# Designing a minibinder against TusB: what each side chain does at the interface

## The target and its site

The target is TusB, a small bacterial protein that works with TusC and TusD in a sulfur relay for tRNA modification. The chain used here may be one domain of it.

Target sequence: MLHTLHRSPWLTDFAALLRLLSEGDELLLLQDGVTAAVDGNRYLESLRNAPIKVYALNEDLIARGLTGQISNDIILIDYTDFVRLTVKHPSQMAW

The binder is a 64-residue minibinder, and two of its helices make most of the contacts.

Starting binder sequence: MSALEQLRIYTEIFTKAIEKAIQELLEAPSGKKREEIVEELTKMIETFAKITKELLEEIKKEAQ

Folding the sequences together gives this model.
Amino acid sequence: MLHTLHRSPWLTDFAALLRLLSEGDELLLLQDGVTAAVDGNRYLESLRNAPIKVYALNEDLIARGLTGQISNDIILIDYTDFVRLTVKHPSQMAW
Amino acid sequence: MSALEQLRIYTEIFTKAIEKAIQELLEAPSGKKREEIVEELTKMIETFAKITKELLEEIKKEAQ
Repeated sequence: MLHTLHRSPWLTDFAALLRLLSEGDELLLLQDGVTAAVDGNRYLESLRNAPIKVYALNEDLIARGLTGQISNDIILIDYTDFVRLTVKHPSQMAW
Repeated sequence: MSALEQLRIYTEIFTKAIEKAIQELLEAPSGKKREEIVEELTKMIETFAKITKELLEEIKKEAQ
């Protein structure tokens, strides 16, 4: 399953997101959700312990002026990569 | 996040990815590379159509 975070992690049920993550799932940060990728963020520590890859849409980071502040653990992607991830997974869940 | 807002976001992203793929197809130098782009573009359109249908059904249920 591809999980997508659209809102800042403090505005969503992040604990529920973490409970639903299974091996083989992936998380994609977009819109305001890219703020979870900022280095030193407490939500980032929880994601590091999860058995999944985390991606962030670079265009949304640029729009928010965050590109220099992103953890090395986050994989930066463009629109084409976003679509490839959506194609890869049979289902999606928005947060 | 509502199904309508999700549809708006997915439409924006898929439109941009499709436009980029079409531009790459216009610039492709050989038949093999062109075939690869056409196959990827087909998958994008199929996935977009699937997601769009699912979100529209959710919107329709919410309106009832």

The site centers on a target helix carrying Tyr79, Thr80, Phe82, Val83, Arg84, Thr86 and Val87. Around it lie loop residues, among them His6, Leu30, Gln31, Asp78 and Pro90. The surface is mostly greasy and aromatic, with charges at Asp78 and Arg84.

In the starting design, helix 1 of the binder places Ile9 on Gln31, Tyr10 on Phe82, Ile13 on Tyr79 and Phe82, and Ala17 on Val83. Its Lys20 forms a salt bridge with Asp78. From helix 2, Glu40 pairs with Arg84, Lys43 rests on Val87, and Lys50 hydrogen-bonds to the backbone of Pro90.

Both the structures and the verdicts on binding here are computed, not measured in a lab. Each design is compared with the reference, meaning the best design so far.

## Around Val83, Thr86 and Val87

Problem: How does p.Phe14Tyr together with p.Met44Phe look for binding? In the starting design, the binder's Phe14 (helix 1) sits against Val83 and Thr86, and its Met44 (helix 2) against Val83.

Solution: Very promising: predicted binding improves by a large margin. Tyr14 keeps its contact with Val83 and adds a hydrogen bond to Thr86. Phe44 reaches further than Met44 did, touching Thr80, Val83, Arg84 and Val87. A larger aromatic face probably suits this greasy stretch, but the swaps came together, so neither can be credited alone. Both are carried into the new reference.

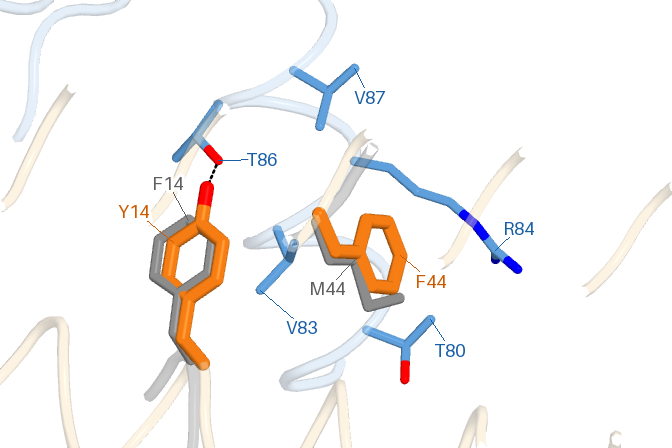
Close-up of p.Phe14Tyr and p.Met44Phe near target residues Thr80, Val83, Arg84, Thr86 and Val87, with old side chains in gray, new ones in orange and the target in blue. Only one of the repeated predictions is pictured each time, with dashes for its possible hydrogen bonds; the description keeps to bonds found in a majority of the models.

Problem: Gain, loss or no change from p.Thr47Ile? The binder's Thr47, on helix 2, contacts Thr86 and Val87.

Solution: A loss, with predicted binding plainly worse. Ile47 still contacts Thr86 and Val87, and the binder's Tyr10 picks up His6, but Phe44 lets go of Val87. The larger side chain may crowd its surroundings. The reference keeps Thr47.

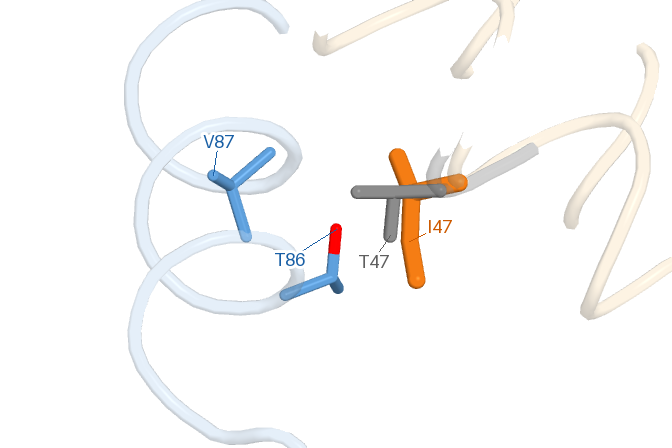
Close-up of p.Thr47Ile beside target residues Thr86 and Val87.

## The Phe82 patch

Problem: We need a binder at least as good as the reference. Does the p.Tyr10Gln variant clear that bar? Tyr10 is on the binder's helix 1, against the target's Phe82.

Solution: No, it falls short, with predicted binding plainly worse. Gln10 still touches Phe82 and gains a hydrogen bond to Gln92. That new bond does not make up for the swap, probably because glutamine lacks the aromatic ring that suits a phenylalanine neighbor. Tyr10 stays.

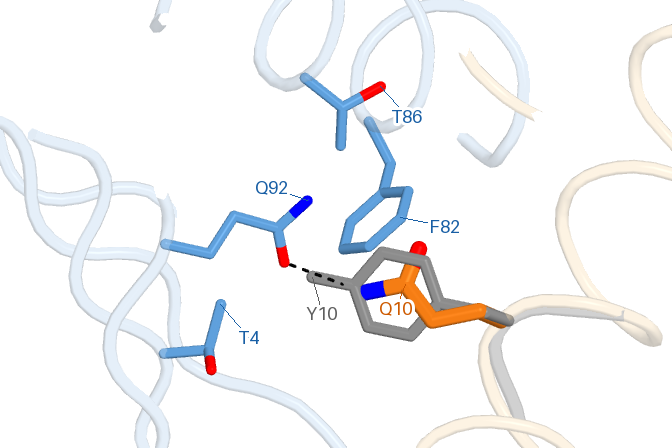
Close-up of p.Tyr10Gln with target residues Thr4, Phe82, Thr86 and Gln92.

## The Tyr79 to Val83 stretch

Problem: How does p.Ala17His look for binding? Ala17 is a small residue on the binder's helix 1, in contact with Val83.

Solution: Poor; predicted binding deteriorates sharply. The model does not settle on a reliable placement for this design, so its new contacts cannot be read. Histidine is much bulkier and more polar than alanine, and may simply not fit where the methyl group did. The reference is unchanged.

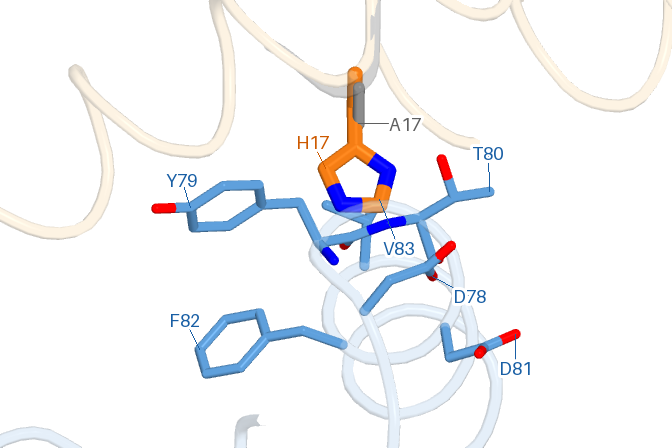
Close-up of p.Ala17His, laid onto the earlier design's pose, near target residues Asp78, Tyr79, Thr80, Asp81, Phe82 and Val83.

Problem: Gain, loss or no change from p.Ala17Gly, which trims the same position instead of enlarging it?

Solution: A loss, and a large one by prediction. Where Ala17 sat firmly on Val83, Gly17 makes only faint contact with Tyr79, Thr80 and Val83. Glycine has no side chain to fill the space, which likely contributes. Ala17 remains in the reference.

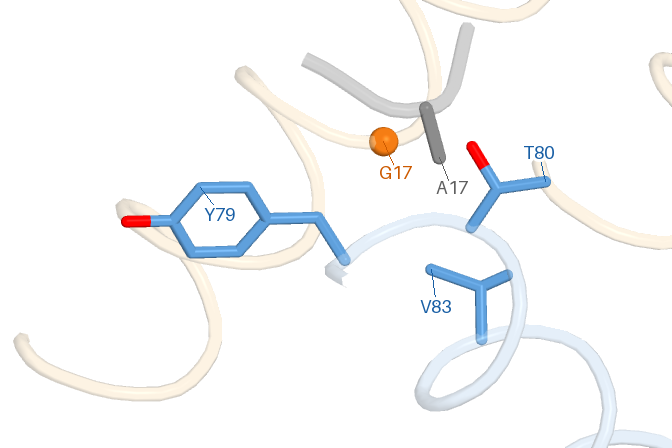
Close-up of p.Ala17Gly with target residues Tyr79, Thr80 and Val83.

## Back to Thr86 and Val87

Problem: Does the p.Thr47Ala variant at least match the reference? This swap shortens the helix 2 side chain that contacts Thr86 and Val87.

Solution: Yes, and it surpasses it, with a plain gain in predicted binding. The local contacts do not explain why: Ala47 only grazes Thr86 and Val87. Tyr10 now also reaches His6, but it did so in the weaker Ile47 design too, so that cannot be the whole story. The swap is carried forward, and the reference now has Tyr14, Phe44 and Ala47.

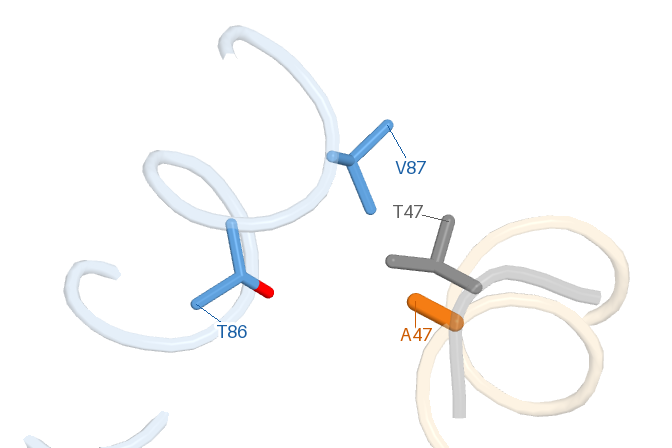
Close-up of p.Thr47Ala beside target residues Thr86 and Val87.

Problem: How does p.Ala17Gly combined with p.Ala47Ile look for binding? One swap strips the side chain from position 17, and the other puts a large one at position 47.

Solution: Poor; predicted binding falls heavily. No dependable pose emerges, so neither residue's contacts can be described. The result fits the earlier loss with Gly17, but the pair does not show how much each swap contributes. The reference holds.

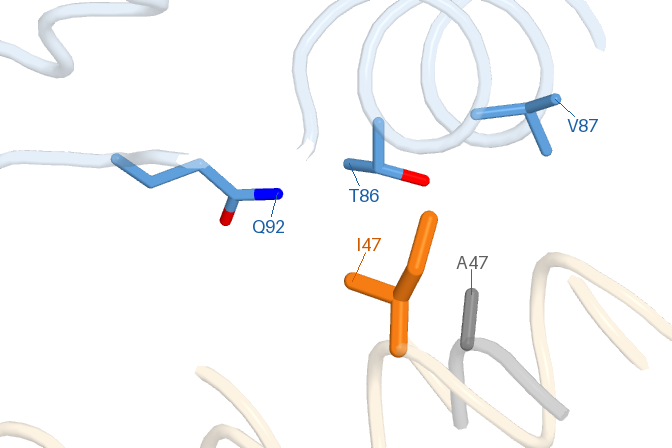
Close-up of p.Ala47Ile, from the paired design, near target residues Thr86, Val87 and Gln92.

## The loops at His6 and Gln31

Problem: Gain, loss or no change from p.Ile9Ser? Ile9, near the start of the binder's helix 1, rests on the target's Gln31.

Solution: A loss, predicted to be large. Ser9 exchanges that packing for a hydrogen bond to Gln31. Nearby, Tyr10 loses its contact with His6, while Lys16 gains a hydrogen bond to Tyr79. The likely cost is the greasy surface that isoleucine supplied. Ile9 stays.

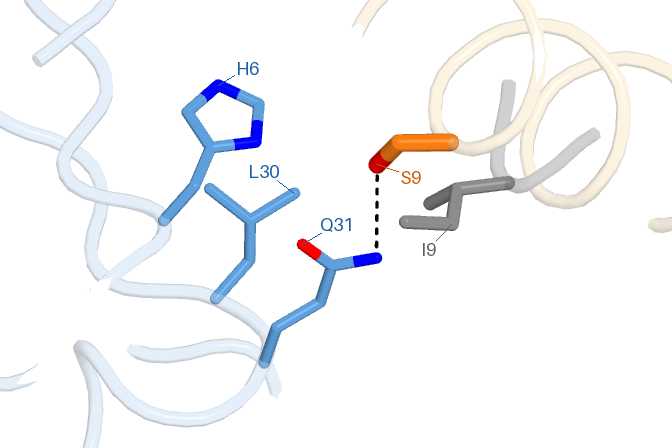
Close-up of p.Ile9Ser with target residues His6, Leu30 and Gln31.

Problem: Does p.Ile9Ser paired with p.Ala47Ile do at least as well as the reference?

Solution: No, it falls short; predicted binding is plainly worse. The whole pose shifts. Ser9 hydrogen-bonds to His6 and Gln31, Ile47 contacts Thr86 and Pro90, and the binder's Met1 and Gln6 find new partners in Arg7, Trp95 and Ala94. In return, Tyr10 leaves Phe82, Ile13 leaves Tyr79 and Tyr14 leaves Val83. Losing those central contacts may outweigh the new ones, though the swaps' effects cannot be separated. Nothing is carried forward.

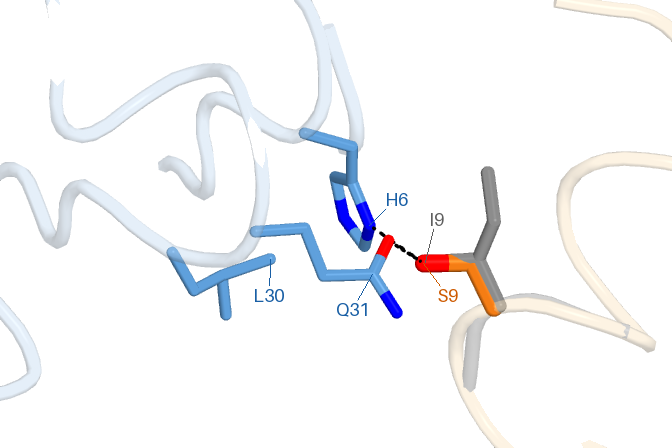
Close-up of p.Ile9Ser from the paired design, with the old binder laid onto the new pose, near target residues His6, Leu30 and Gln31.

Problem: How does p.Ile9Ser with p.Tyr10Gln look for binding? In the reference, Tyr10 touches Phe82 and also contacts and hydrogen-bonds to His6.

Solution: Poor; predicted binding drops by a large margin. Ser9 only brushes Gln31, and Gln10 keeps Phe82 but loses His6. On helix 2, Lys43 comes away from Val87 and Lys50 loses its bond to the backbone of Pro90. Lys16 gains a hydrogen bond to Tyr79. Two greasy side chains have become polar, a plausible cause, but the pair does not divide the blame. The reference stands.

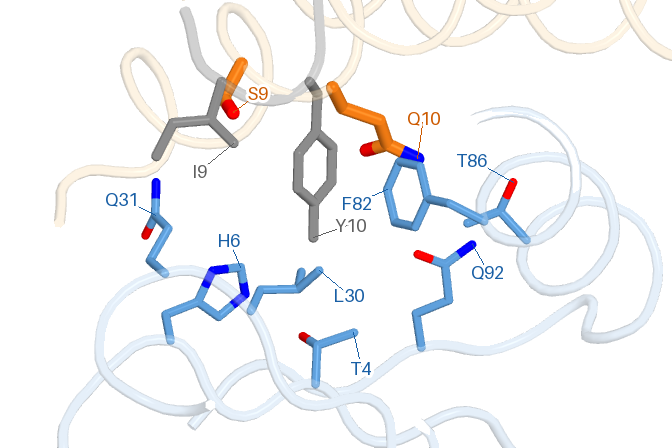
Close-up of p.Ile9Ser and p.Tyr10Gln with target residues Thr4, His6, Leu30, Gln31, Phe82, Thr86 and Gln92.

## Positions 17 and 10 in the current reference

Problem: Gain, loss or no change from p.Ala17Gly, now that position 47 is alanine?

Solution: A loss, again predicted to be large. As before, Gly17 makes only faint contact with Tyr79, Thr80 and Val83, and here Tyr10 also gives up His6. The missing methyl group remains the simplest explanation. Ala17 is kept.

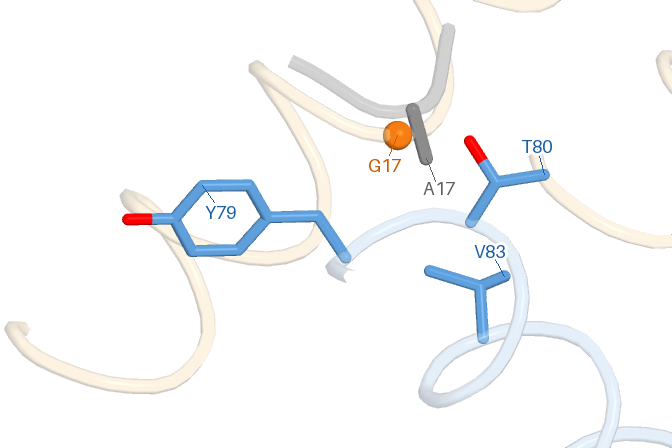
Close-up of p.Ala17Gly, in the design with Ala47, near target residues Tyr79, Thr80 and Val83.

Problem: Does p.Tyr10Gln, alone in this same reference, clear the bar?

Solution: No, it falls far short in predicted binding. Gln10 holds on to Phe82 but loses both the packing and the hydrogen bond with His6. Lys43 and Lys50 also lose their contacts with Val87 and the Pro90 backbone, while Lys16 gains a bond to Tyr79. Losing the aromatic ring is again the probable cause. The reference keeps Tyr10.

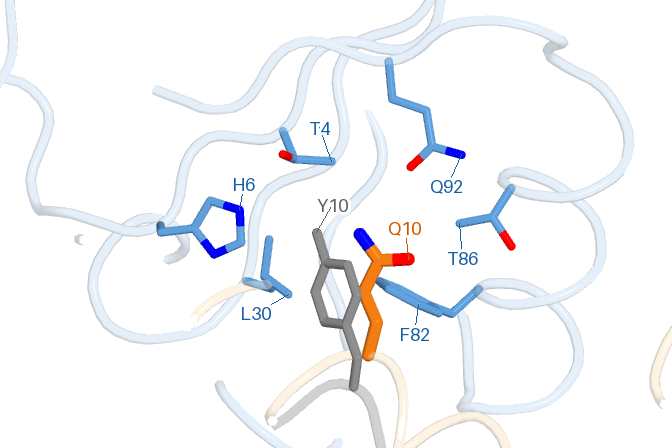
Close-up of p.Tyr10Gln, in the design with Ala47, near target residues Thr4, His6, Leu30, Phe82, Thr86 and Gln92.

## The Arg84 contact

Problem: How does p.Glu40Trp look for binding? Glu40, on the binder's helix 2, forms a salt bridge with the target's Arg84.

Solution: Poor; a severe drop in binding is predicted. The modelled placement is too uncertain to say what Trp40 touches. What is certain is that neutral tryptophan cannot replace glutamate's negative charge opposite a positive arginine, and that probably matters here. Glu40 stays.

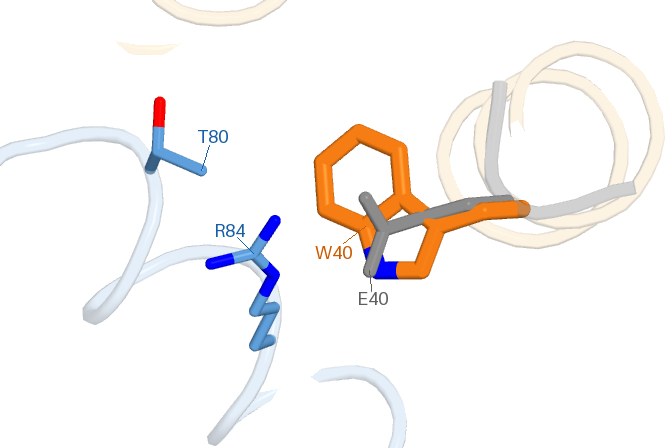
Close-up of p.Glu40Trp, laid onto the earlier design's pose, near target residues Thr80 and Arg84.

## Paired swaps across the two helices

Problem: Gain, loss or no change from p.Tyr10Gln with p.Ala47Ile?

Solution: A loss, and a large one in the predictions. Gln10 keeps Phe82 and bonds to Gln92, but His6 is lost. Ile47 makes firmer contact with Thr86 and Val87 than Ala47 did, and Gln6 reaches Ala94. The added contacts do not rescue the design, which fits the earlier losses with Gln10, though the pair cannot isolate it. Neither swap is kept.

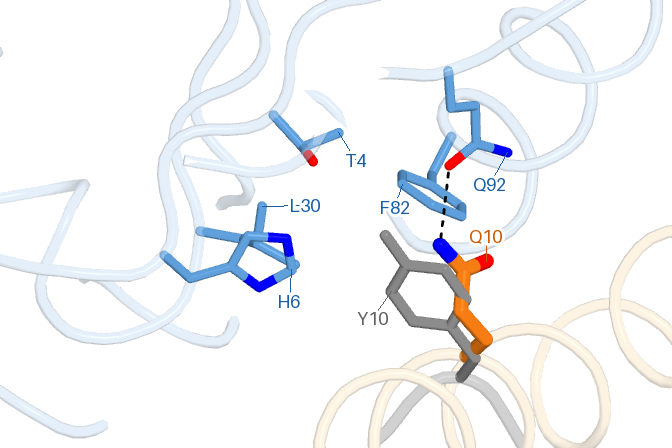
Close-up of p.Tyr10Gln from the paired design, with target residues Thr4, His6, Leu30, Phe82 and Gln92.

Problem: Does p.Ala21Leu with p.Ala47Ile match the reference or better? Ala21, on helix 1, has no steady contact with the target.

Solution: No, it falls far short by prediction. Leu21 finds no steady target contact either, while Ile47 again settles on Thr86 and Val87 and Lys16 bonds to Tyr79. The contacts listed look no poorer, so they do not explain the size of the drop. The reference is unchanged.

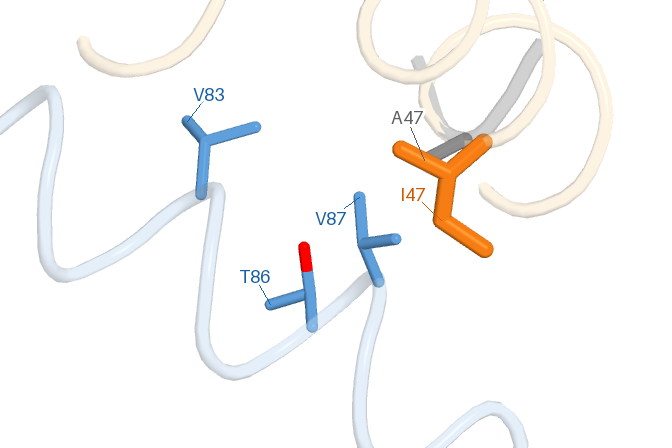
Close-up of p.Ala47Ile from the paired design, near target residues Val83, Thr86 and Val87.

## The Gln31 edge

Problem: How does p.Ile9Gln look for binding? Unlike serine, glutamine keeps some length at this position.

Solution: Poor; predicted binding deteriorates greatly. Gln9 touches both Leu30 and Gln31, one more residue than Ile9 does, and Lys16 gains a bond to Tyr79. Tyr10, however, loses His6. As with serine, the likely problem is a polar group replacing a greasy one. Ile9 remains.

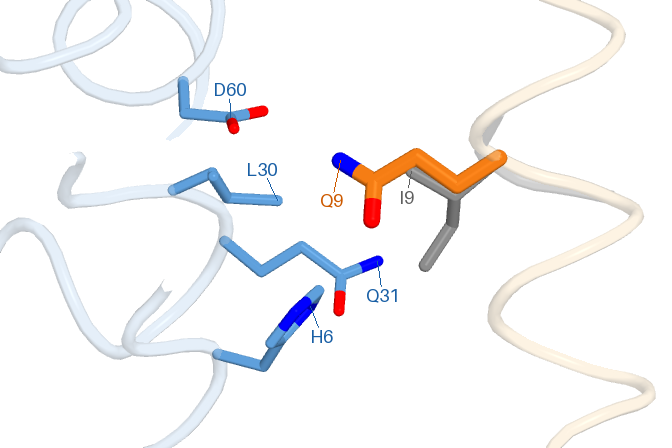
Close-up of p.Ile9Gln with target residues His6, Leu30, Gln31 and Asp60.

## The best design

The best design overall carries p.Phe14Tyr, p.Met44Phe and p.Thr47Ala. It is predicted to bind far better than the starting design, with a confidently modelled interface.

Final binder sequence: MSALEQLRIYTEIYTKAIEKAIQELLEAPSGKKREEIVEELTKFIEAFAKITKELLEEIKKEAQ

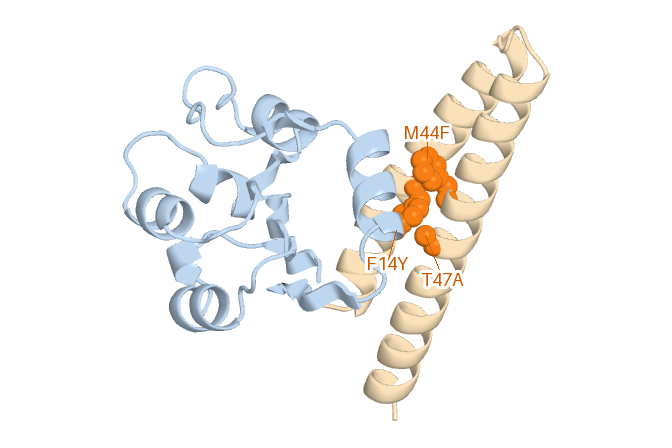
The whole final complex, with the target in pale blue, the binder in pale orange, and the side chains at positions 14, 44 and 47 that differ from the start as orange spheres.

## What this target wants from a binder

The predictions favor a greasy, partly aromatic helix 1. Position 9 calls for a hydrophobic side chain: serine and glutamine each do much worse there alone, even while touching Gln31. Position 10 favors tyrosine, which can serve both Phe82 and His6; glutamine loses in both backgrounds where it is tested alone.

Size matters where the helices come close to the target. Position 17 favors alanine, with glycine and histidine both far worse. At position 47, alanine beats threonine, and threonine beats isoleucine, so small is the safer choice even though it gives up contact.

Tyrosine at 14 and phenylalanine at 44 are favored as a pair around Val83 and Thr86, but their separate contributions are unknown. At position 40, a negative charge facing Arg84 looks worth keeping, though tryptophan is the only alternative tried. Lys20 opposite Asp78 follows the same charge logic but is untested.

The designs to avoid are those that put polar groups at 9 or 10, or bulk at 17 or 47. Counting contacts is also a poor guide: several losing designs gain a hydrogen bond between Lys16 and Tyr79, and the swap to Ala47 improves the prediction while loosening its own contacts.